# Mutating a minibinder against a Prevotella DUF4738 protein

The target was a DUF4738 domain-containing protein from an unclassified Prevotella.

Target sequence: MKTRKWLMIAAMGLMLTACQEKKQPYNIIVKKEQAPKSTKTLAIGDYVQKYHVEWLGKDYTITVAAKADSTLDKVSDGTRKYYDNRIALTIDREDGTQFLHREFTKNDFSAHVDAGYLDNSALVGIVYDKIDGDNLTFAVSVGSPDKSSDDYVPLLIKIGRTGSVSVSKDTRLDTSSADEAADEVF

Its site comprised a set of strands carrying Y47, V124 to V127, D129, A139 to S141 and Y152, a polar loop from S144 to D150, and the acidic C-terminal stretch from T171 to F186. The binder had 64 residues and three helices.

Starting binder sequence: NEEELKKKEKEFWRFVRALQFHYQPSKETLEKIADKLWERYKDDPDLEIDYEELMEAVKKAVNQ

Predicted structure:
């Protein structure tokens, strides 16, 4: 009989994302493994995701739209070049009026990412995270444009009840130690 | 061992987040991330894990 410790890890992690809603089916695509031999610039991958949330007693529709933007500096993973993303975050009220519209590029996170790392990174994605107190939170990745890479800096966007926007590192995903809790004095 | 379990949970979610940022990750990308998690946990004496259970947990977390 197997212990349940592994299942406890997975279950605890799933509870962290319980408020996160992701409607689209998982599409597994078999892809030919080859290093590109072309100088063609690639897109990281455009997408639009919508979330319906109850926040502060009201219903909102959140739209996250990621799109390659050829006006931004291109990013290399050492083999291939990529267009960087501009990602739009839109929050609409139930009656269809706009509560917030904000566009992000990687440079919006520059205060939280080492400059050398940032130069070699892209704004890979923004996904809805959860409601934390009065804030909507969104997980952010600045890192490798390679879809198979796990090399990124985890960041957060927080949206306050007045439409205020703040960015920070996502220290919840730091695997270094429990010392992180001590660093959050005050 | 609660502190150690918390660290493993953070590692799991860091890798799952990497998949979530690449909207509709390929089967190959999923397997690469799951293999990294498998290598971290397969020899852990406190865990009894099955690769199939790990893959299902990763898929479930990405789609939730």
């Amino acid at each position: 009989m197997k212990t349940r410790k592994w299942l406890m890890i997975a279950a605890m992690g799933l509870m962290l994302t319980a408020c996160q809603e992701k409607k689209q089916p998982y599409n597994i695509i078999v892809k030919k493994e080859q290093a590109p031999k072309s100088t063609k610039t690639l897109a990281i991958g455009d997408y639009v995701q919508k979330y319906h949330v109850e926040w502060l007693g009201k219903d909102y529709t959140i739209t996250v739209a990621a799109k390659a933007d050829s006006t931004l500096d291109k990013v290399s993973d050492g083999t291939r070049k990529y267009y960087d993303n501009r990602i739009a975050l839109t929050i609409d009220r139930e009656d269809g009026t706009q509560f917030l519209h904000r566009e992000f590029t990687k440079n919006d996170f520059s205060a939280h990412v080492d400059a050398g790392y940032l130069d070699n990174s892209a704004l890979v994605g923004i996904v809805y995270d959860k409601i934390d107190g009065d804030n909507l939170t969104f997980a952010v990745s600045v890192g490798s444009p390679d879809k198979s890479s796990d090399d990124y800096v985890p960041l957060l966007i927080k949206i306050g009840r007045t439409g205020s926007v703040s960015v920070s590192k996502d220290t919840r995903l730091d695997t270094s130690s429990a010392d992180e809790a001590a660093d959050e004095v005050f | 061992n609660e502190e150690e379990l918390k660290k493993k949970e953070k590692e799991f979610w860091r890798f799952v987040r990497a998949l979530q940022f690449h909207y509709q990750p390929s089967k190959e990308t999923l397997e690469k991330i799951a293999d990294k998690l498998w290598e971290r946990y397969k020899d852990d004496p406190d865990l009894e894990i099955d690769y199939e259970e790990l893959m299902e947990a990763v898929k479930k977390a990405v789609n939730q």

All structures and binding effects described here were computed by a model, and none was measured. Each step applied one or more mutations to the baseline, meaning the best design up to that point.

## 1. N63E

Binder N63, at the end of helix 3, became glutamate. The model could not place the starting design reliably, so the asparagine had no assignable contacts. The mutant was predicted to be more likely to bind and became the baseline.

The binder now had a defined position, although E63 made no lasting contact with the target. The contacts therefore did not explain the gain.

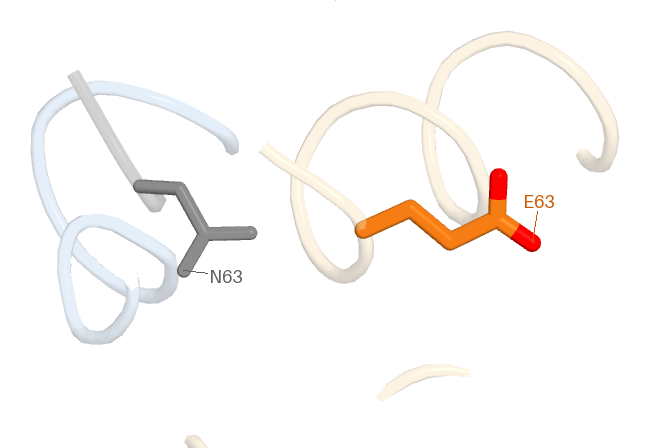
N63E, with the old binder laid onto the new pose, the old side chain gray and the new one orange; target residues, blue in close-ups, were too distant to draw. Dashes in these pictures mark polar contacts in a single prediction; the discussion ignores those that don't recur across predictions.

## 2. F12W/R14M/Y41Q

Of the three binder residues replaced, only R14 in helix 1 had steadily touched the target. It had hydrogen-bonded to the backbone of target D150 and Y152 and rested against Y152, to which its own backbone also bonded. By the model, this variant was far less likely to bind, and it was dropped.

No reliable complex emerged. Methionine lacks arginine's side-chain hydrogen-bond donors, which made R14M a plausible cause, though its effect was not isolated.

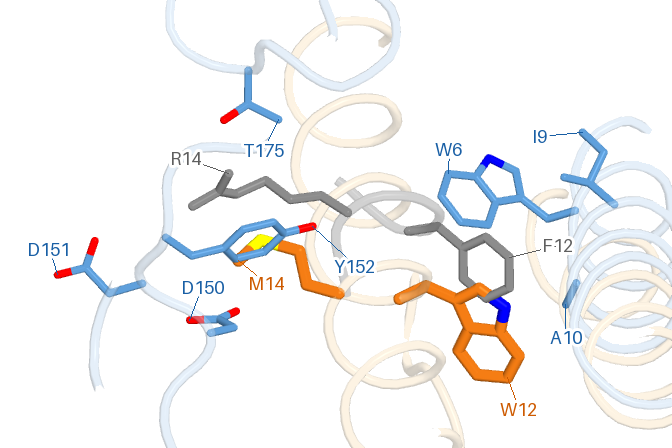
R14M and F12W laid onto the earlier pose, with target W6, I9, A10, D150, D151, Y152 and T175.

## 3. F15R

Arginine replaced binder F15, a helix 1 residue that had lain against target D150. Binding became far less likely in the model, so the baseline stayed.

The variant had no dependable placement. Arginine beside an aspartate is chemically reasonable, and the contacts did not account for the loss in this background.

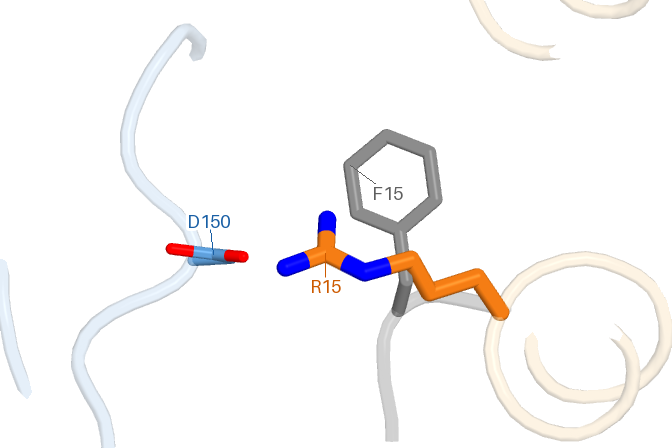
F15R laid onto the earlier pose, beside target D150.

## 4. F21N

Binder F21 in helix 1 was changed to asparagine. Its ring had covered target G125, V127, A139, V140, S141 and Y152. The model rated the mutant far less likely to bind, and F21 was kept.

The binder lost its defined position. Those strand residues offered a largely nonpolar surface, which a small polar amide probably could not cover as phenylalanine had.

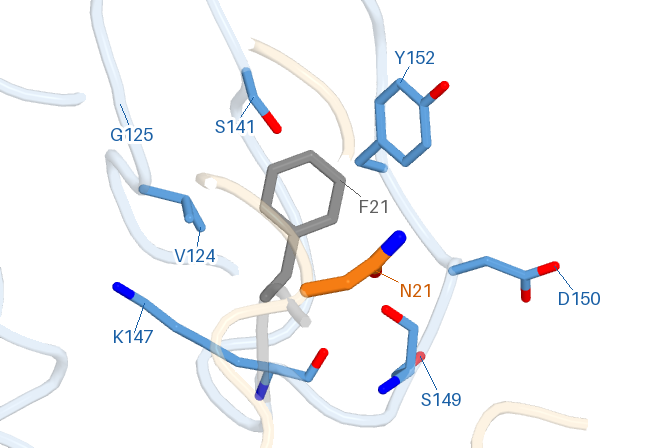
F21N among target V124, G125, S141, K147, S149, D150 and Y152.

## 5. A18K

This step put lysine at binder A18, whose methyl group had sat against target D150 and Y152. The predicted chance of binding fell steeply, and the mutation was discarded.

No trustworthy arrangement was found. Although lysine could in principle pair with D150, this spot on helix 1 probably had too little room for a long side chain.

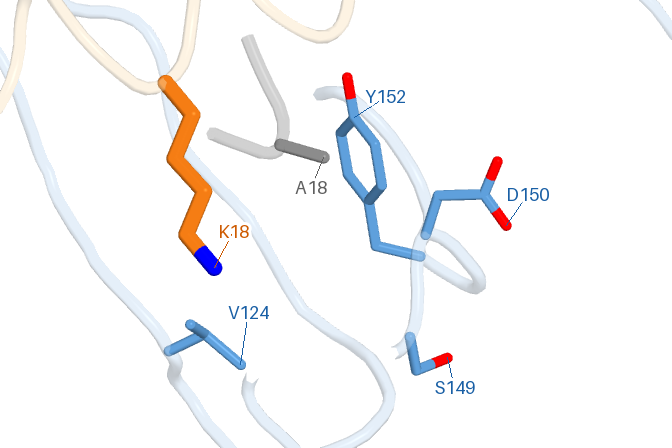
A18K laid onto the earlier pose, with target V124, S149, D150 and Y152.

## 6. F12L/A18Q

Binder F12, which had no regular target partner, became leucine, while A18, next to target D150 and Y152, became glutamine. The pair left the design far less likely to bind, by the model, and was not adopted.

The complex was again poorly defined. A second, longer replacement at position 18 fitted the idea of crowding, but F12L could also have contributed.

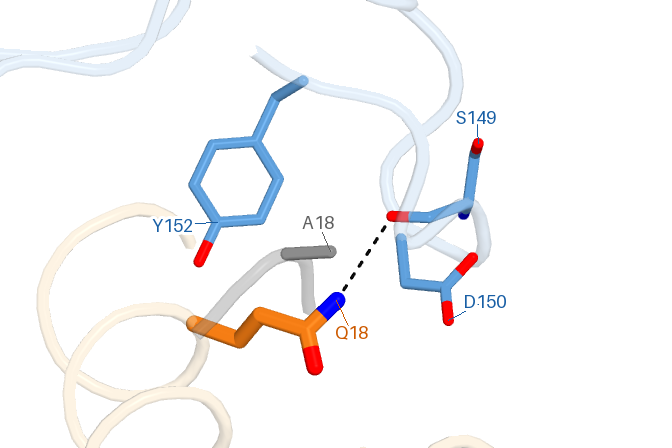
A18Q with target S149, D150 and Y152.

## 7. H22R

Binder H22, near the end of helix 1, was exchanged for arginine. It had hydrogen-bonded to the backbone of target D146 and leaned on K147. The variant was computed to be far less likely to bind, and the baseline held.

New contacts could not be assigned. Histidine's compact ring may have suited the distance to the loop, whereas arginine is longer and would bring positive charge near target K147.

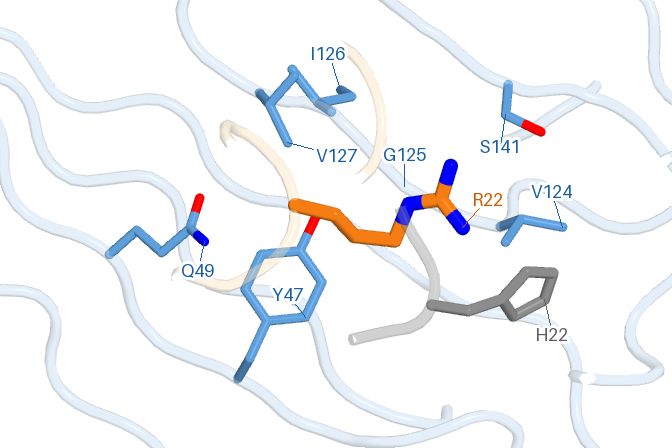
H22R laid onto the earlier pose, with target Y47, Q49, V124 to V127 and S141.

## 8. R14Y/A57Y

Tyrosine replaced both binder R14, the partner of target D150 and Y152, and binder A57, a helix 3 residue without a steady target contact. The model judged binding far less likely, and neither mutation was retained.

The binder found no convincing position. As in step 2, losing arginine's hydrogen bonds to the target backbone was a possible reason, though added bulk at position 57 could not be excluded.

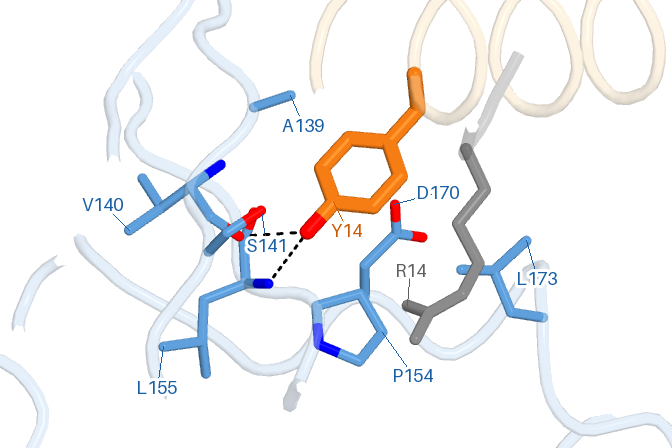
R14Y with target A139 to S141, P154, L155, D170 and L173.

## 9. K10L/Q24Y

Binder K10 in helix 1, which had touched target T175, became leucine. Binder Q24 in the following loop, which had touched target Y47, became tyrosine. This design was far less likely to bind according to the model and was set aside.

Its placement was uncertain. Both mutations exchanged flexible polar side chains for more hydrophobic ones, and either might have upset the fit.

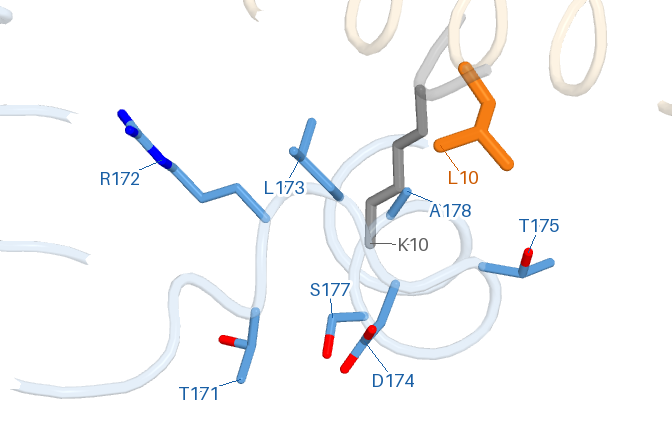
K10L with target T171 to T175, S177 and A178.

## 10. K8R/A34G

Binder K8 in helix 1 became arginine, and A34 in helix 2 became glycine. Neither had been in sustained contact with the target. The model found the result more likely to bind, so both mutations joined N63E in the baseline.

The new residues also lacked steady target contacts, but the binder shifted. Its V16 now met target F186, its Q20 met target V127, and its H22 gained a hydrogen bond to the backbone of target S149. A salt bridge between binder R40 and target D150 disappeared. The benefit was presumably indirect and could not be assigned to either mutation.

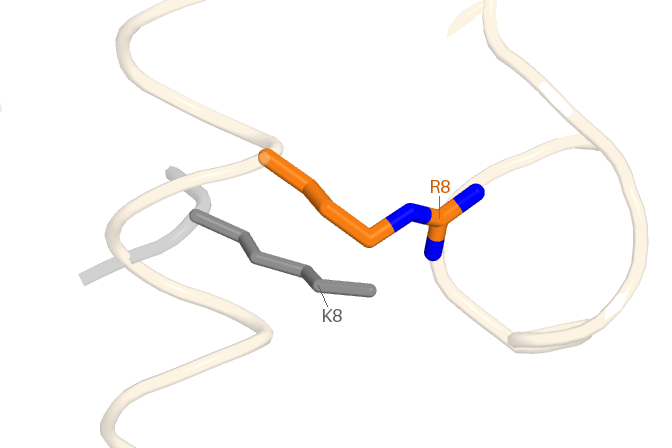
K8R, with the old binder laid onto the new pose and no target residue near enough to draw.

## 11. S26P

Proline replaced binder S26, which lay in the loop between helices 1 and 2 with no consistent target partner. Predicted binding became far less likely, leaving the baseline unchanged.

The model no longer settled on a complex. Proline restricts the backbone and may have altered the loop in this sequence, but no direct contact explained the result.

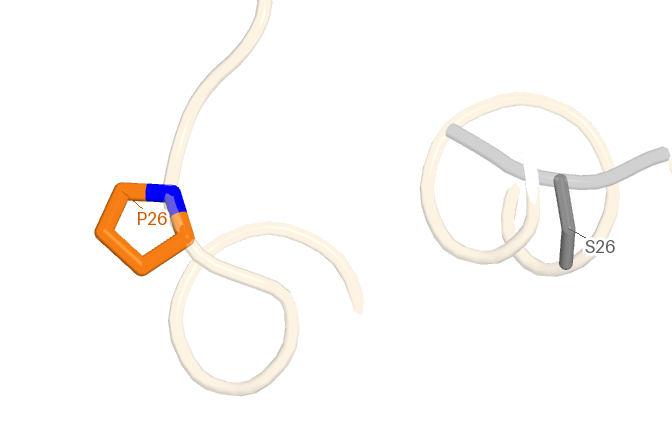
S26P laid onto the earlier pose, with no target residue within drawing range.

## 12. Q24L

Binder Q24, by now resting against target Y47 and Q49, was changed to leucine. By the model, the mutant was far less likely to bind, and glutamine stayed.

No clear binding geometry remained. An amide may have suited the polar groups of these neighbours better than leucine did, a reading also compatible with the tyrosine variant in step 9.

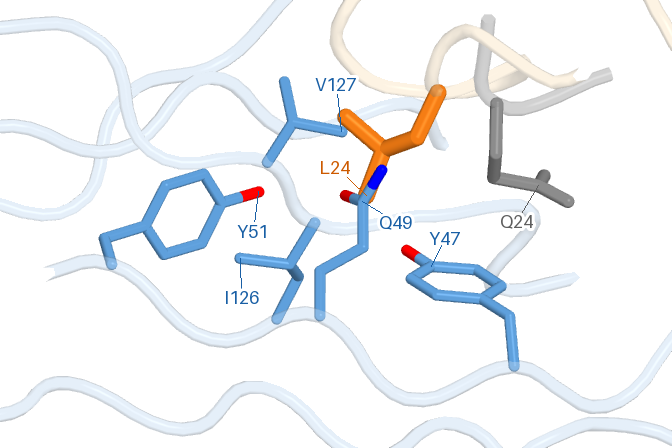
Q24L laid onto the earlier pose, with target Y47, Q49, Y51, I126 and V127.

## 13. Y23W

Tryptophan replaced binder Y23 at the end of helix 1. The tyrosine had lain along target K147 and hydrogen-bonded to its backbone. The modelled likelihood of binding dropped sharply, and the mutation was rejected.

The binder moved, with W23 touching target C19 instead, and binder K27 lost its hydrogen bond to the backbone of target F186. The larger ring probably could not reproduce tyrosine's fit against the loop.

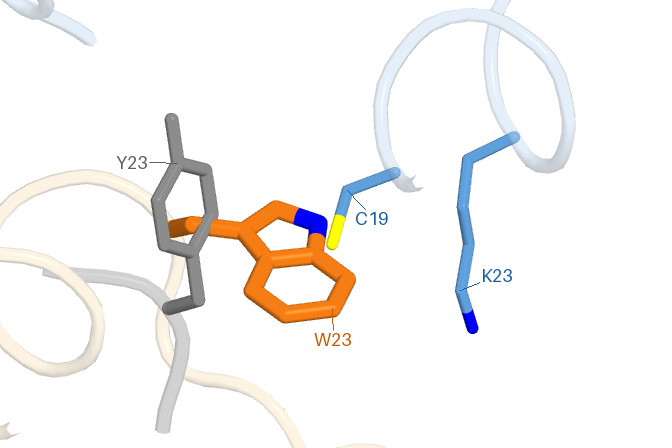
Y23W, with the old binder laid onto the new pose, near target C19 and K23.

## 14. W13F/R14K/F15D

Three consecutive residues of binder helix 1 changed. W13 had contacted target A182, V185 and F186, R14 had engaged target D150, Y152 and L173, and F15 had touched target D150. The combination was predicted to be far less likely to bind and was abandoned.

It could not be positioned with confidence. A smaller ring at 13, poorer hydrogen bonding at 14 and a negative charge facing D150 were all plausible contributors.

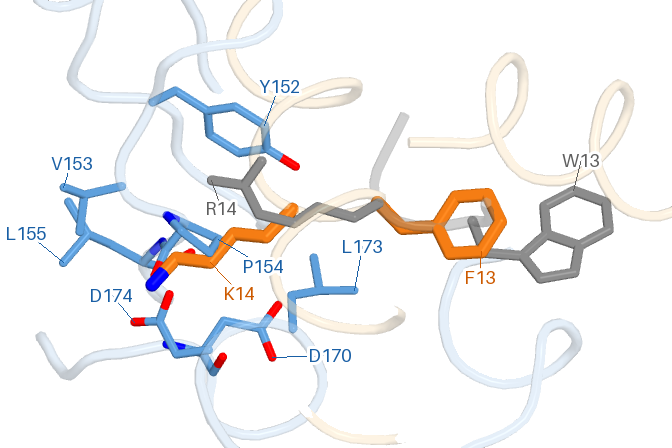
W13F and R14K laid onto the earlier pose, with target Y152 to L155, D170, L173 and D174.

## 15. W13Y

Binder W13, nestled against target A182, V185 and F186, became tyrosine. The model considered this variant less likely to bind, so tryptophan remained.

Y13 touched target L173 instead, and the binder shifted, losing the contacts its V16, Q20 and H22 had gained in step 10. Tryptophan's broad ring appeared better suited to the target's hydrophobic C-terminal end than a smaller aromatic.

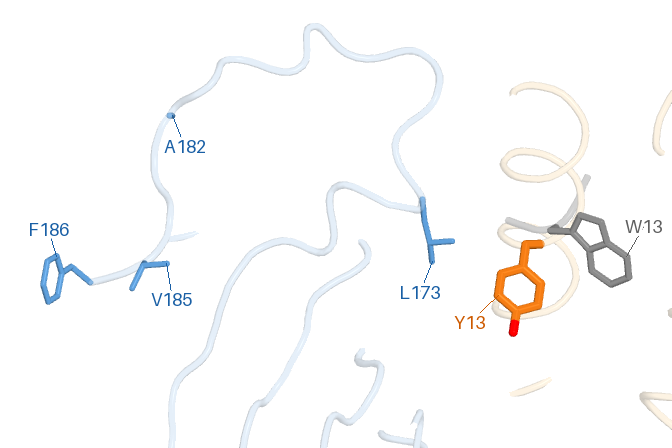
W13Y with target L173, A182, V185 and F186.

## 16. F15R/S26P/K59E

This step combined the mutations of steps 3 and 11 with a charge reversal at binder K59 in helix 3. F15 had lain against target D150, while S26 and K59 had no persistent target contacts. The design was far more likely to bind, by the model, and became the baseline.

R15 stayed against target D150 and formed a salt bridge with it, whereas P26 and E59 had no steady target partners. As the binder shifted, its Y51 gained a hydrogen bond to the backbone of target K147, and its E11 came close to the like-charged D150. Binder R14 and K27 lost their hydrogen bonds to the backbone of target Y152 and F186, respectively, and binder R17 left target A139.

The salt bridge may have helped, but F15R and S26P had each fared badly alone. Their effects therefore seemed to depend on the surrounding sequence, and K59E was never tested separately.

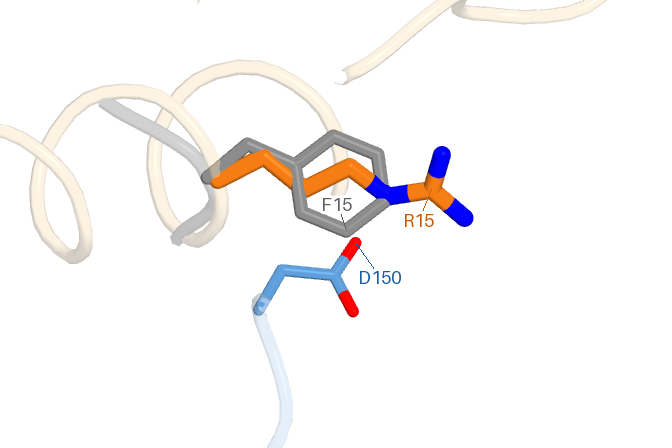
F15R, with the old binder laid onto the new pose, beside target D150.

## The final design and what the target wanted

The best design came from step 16 and carried K8R/F15R/S26P/A34G/K59E/N63E. It had a confidently modelled interface and was predicted to be far more likely to bind than the start.

Final binder sequence: NEEELKKREKEFWRRVRALQFHYQPPKETLEKIGDKLWERYKDDPDLEIDYEELMEAVEKAVEQ

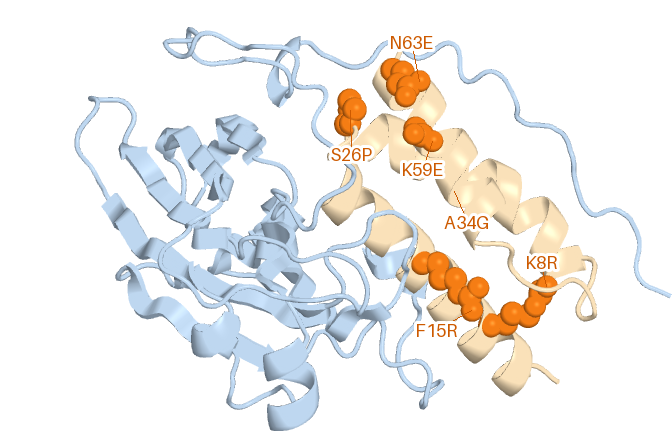
The whole final complex, with the target pale blue, the binder pale orange and side chains that differ from the start as orange spheres.

The predictions favored an interface carried by binder helix 1. Single mutations supported a large nonpolar ring at F21 over the target's strands, a small side chain at A18 beside target D150 and Y152, and tryptophan at 13 against target A182 and F186. They also supported hydrogen-bonding rings at H22 and Y23 along the loop around target K147, and glutamine at 24 beside target Y47.

Arginine at binder position 14 appeared suited to bonding with the target backbone, as did K10, which finally reached target T171, D174, S177 and E180. Both were changed only alongside other residues. In the final model, binder R15 and R17 paired with target D150 and D129, while binder L30 and E31 met target F186 and binder Y51 and M55 lined the polar loop.

The predictions disfavored long side chains at 18, a small polar residue at 21, smaller rings at 13, arginine at 22, tryptophan at 23 and leucine at 24. Arginine at 15 and proline at 26 were favored only in combination with other changes. Most retained mutations had no steady target contact, which suggested that residues away from the interface also shaped how helix 1 met the site.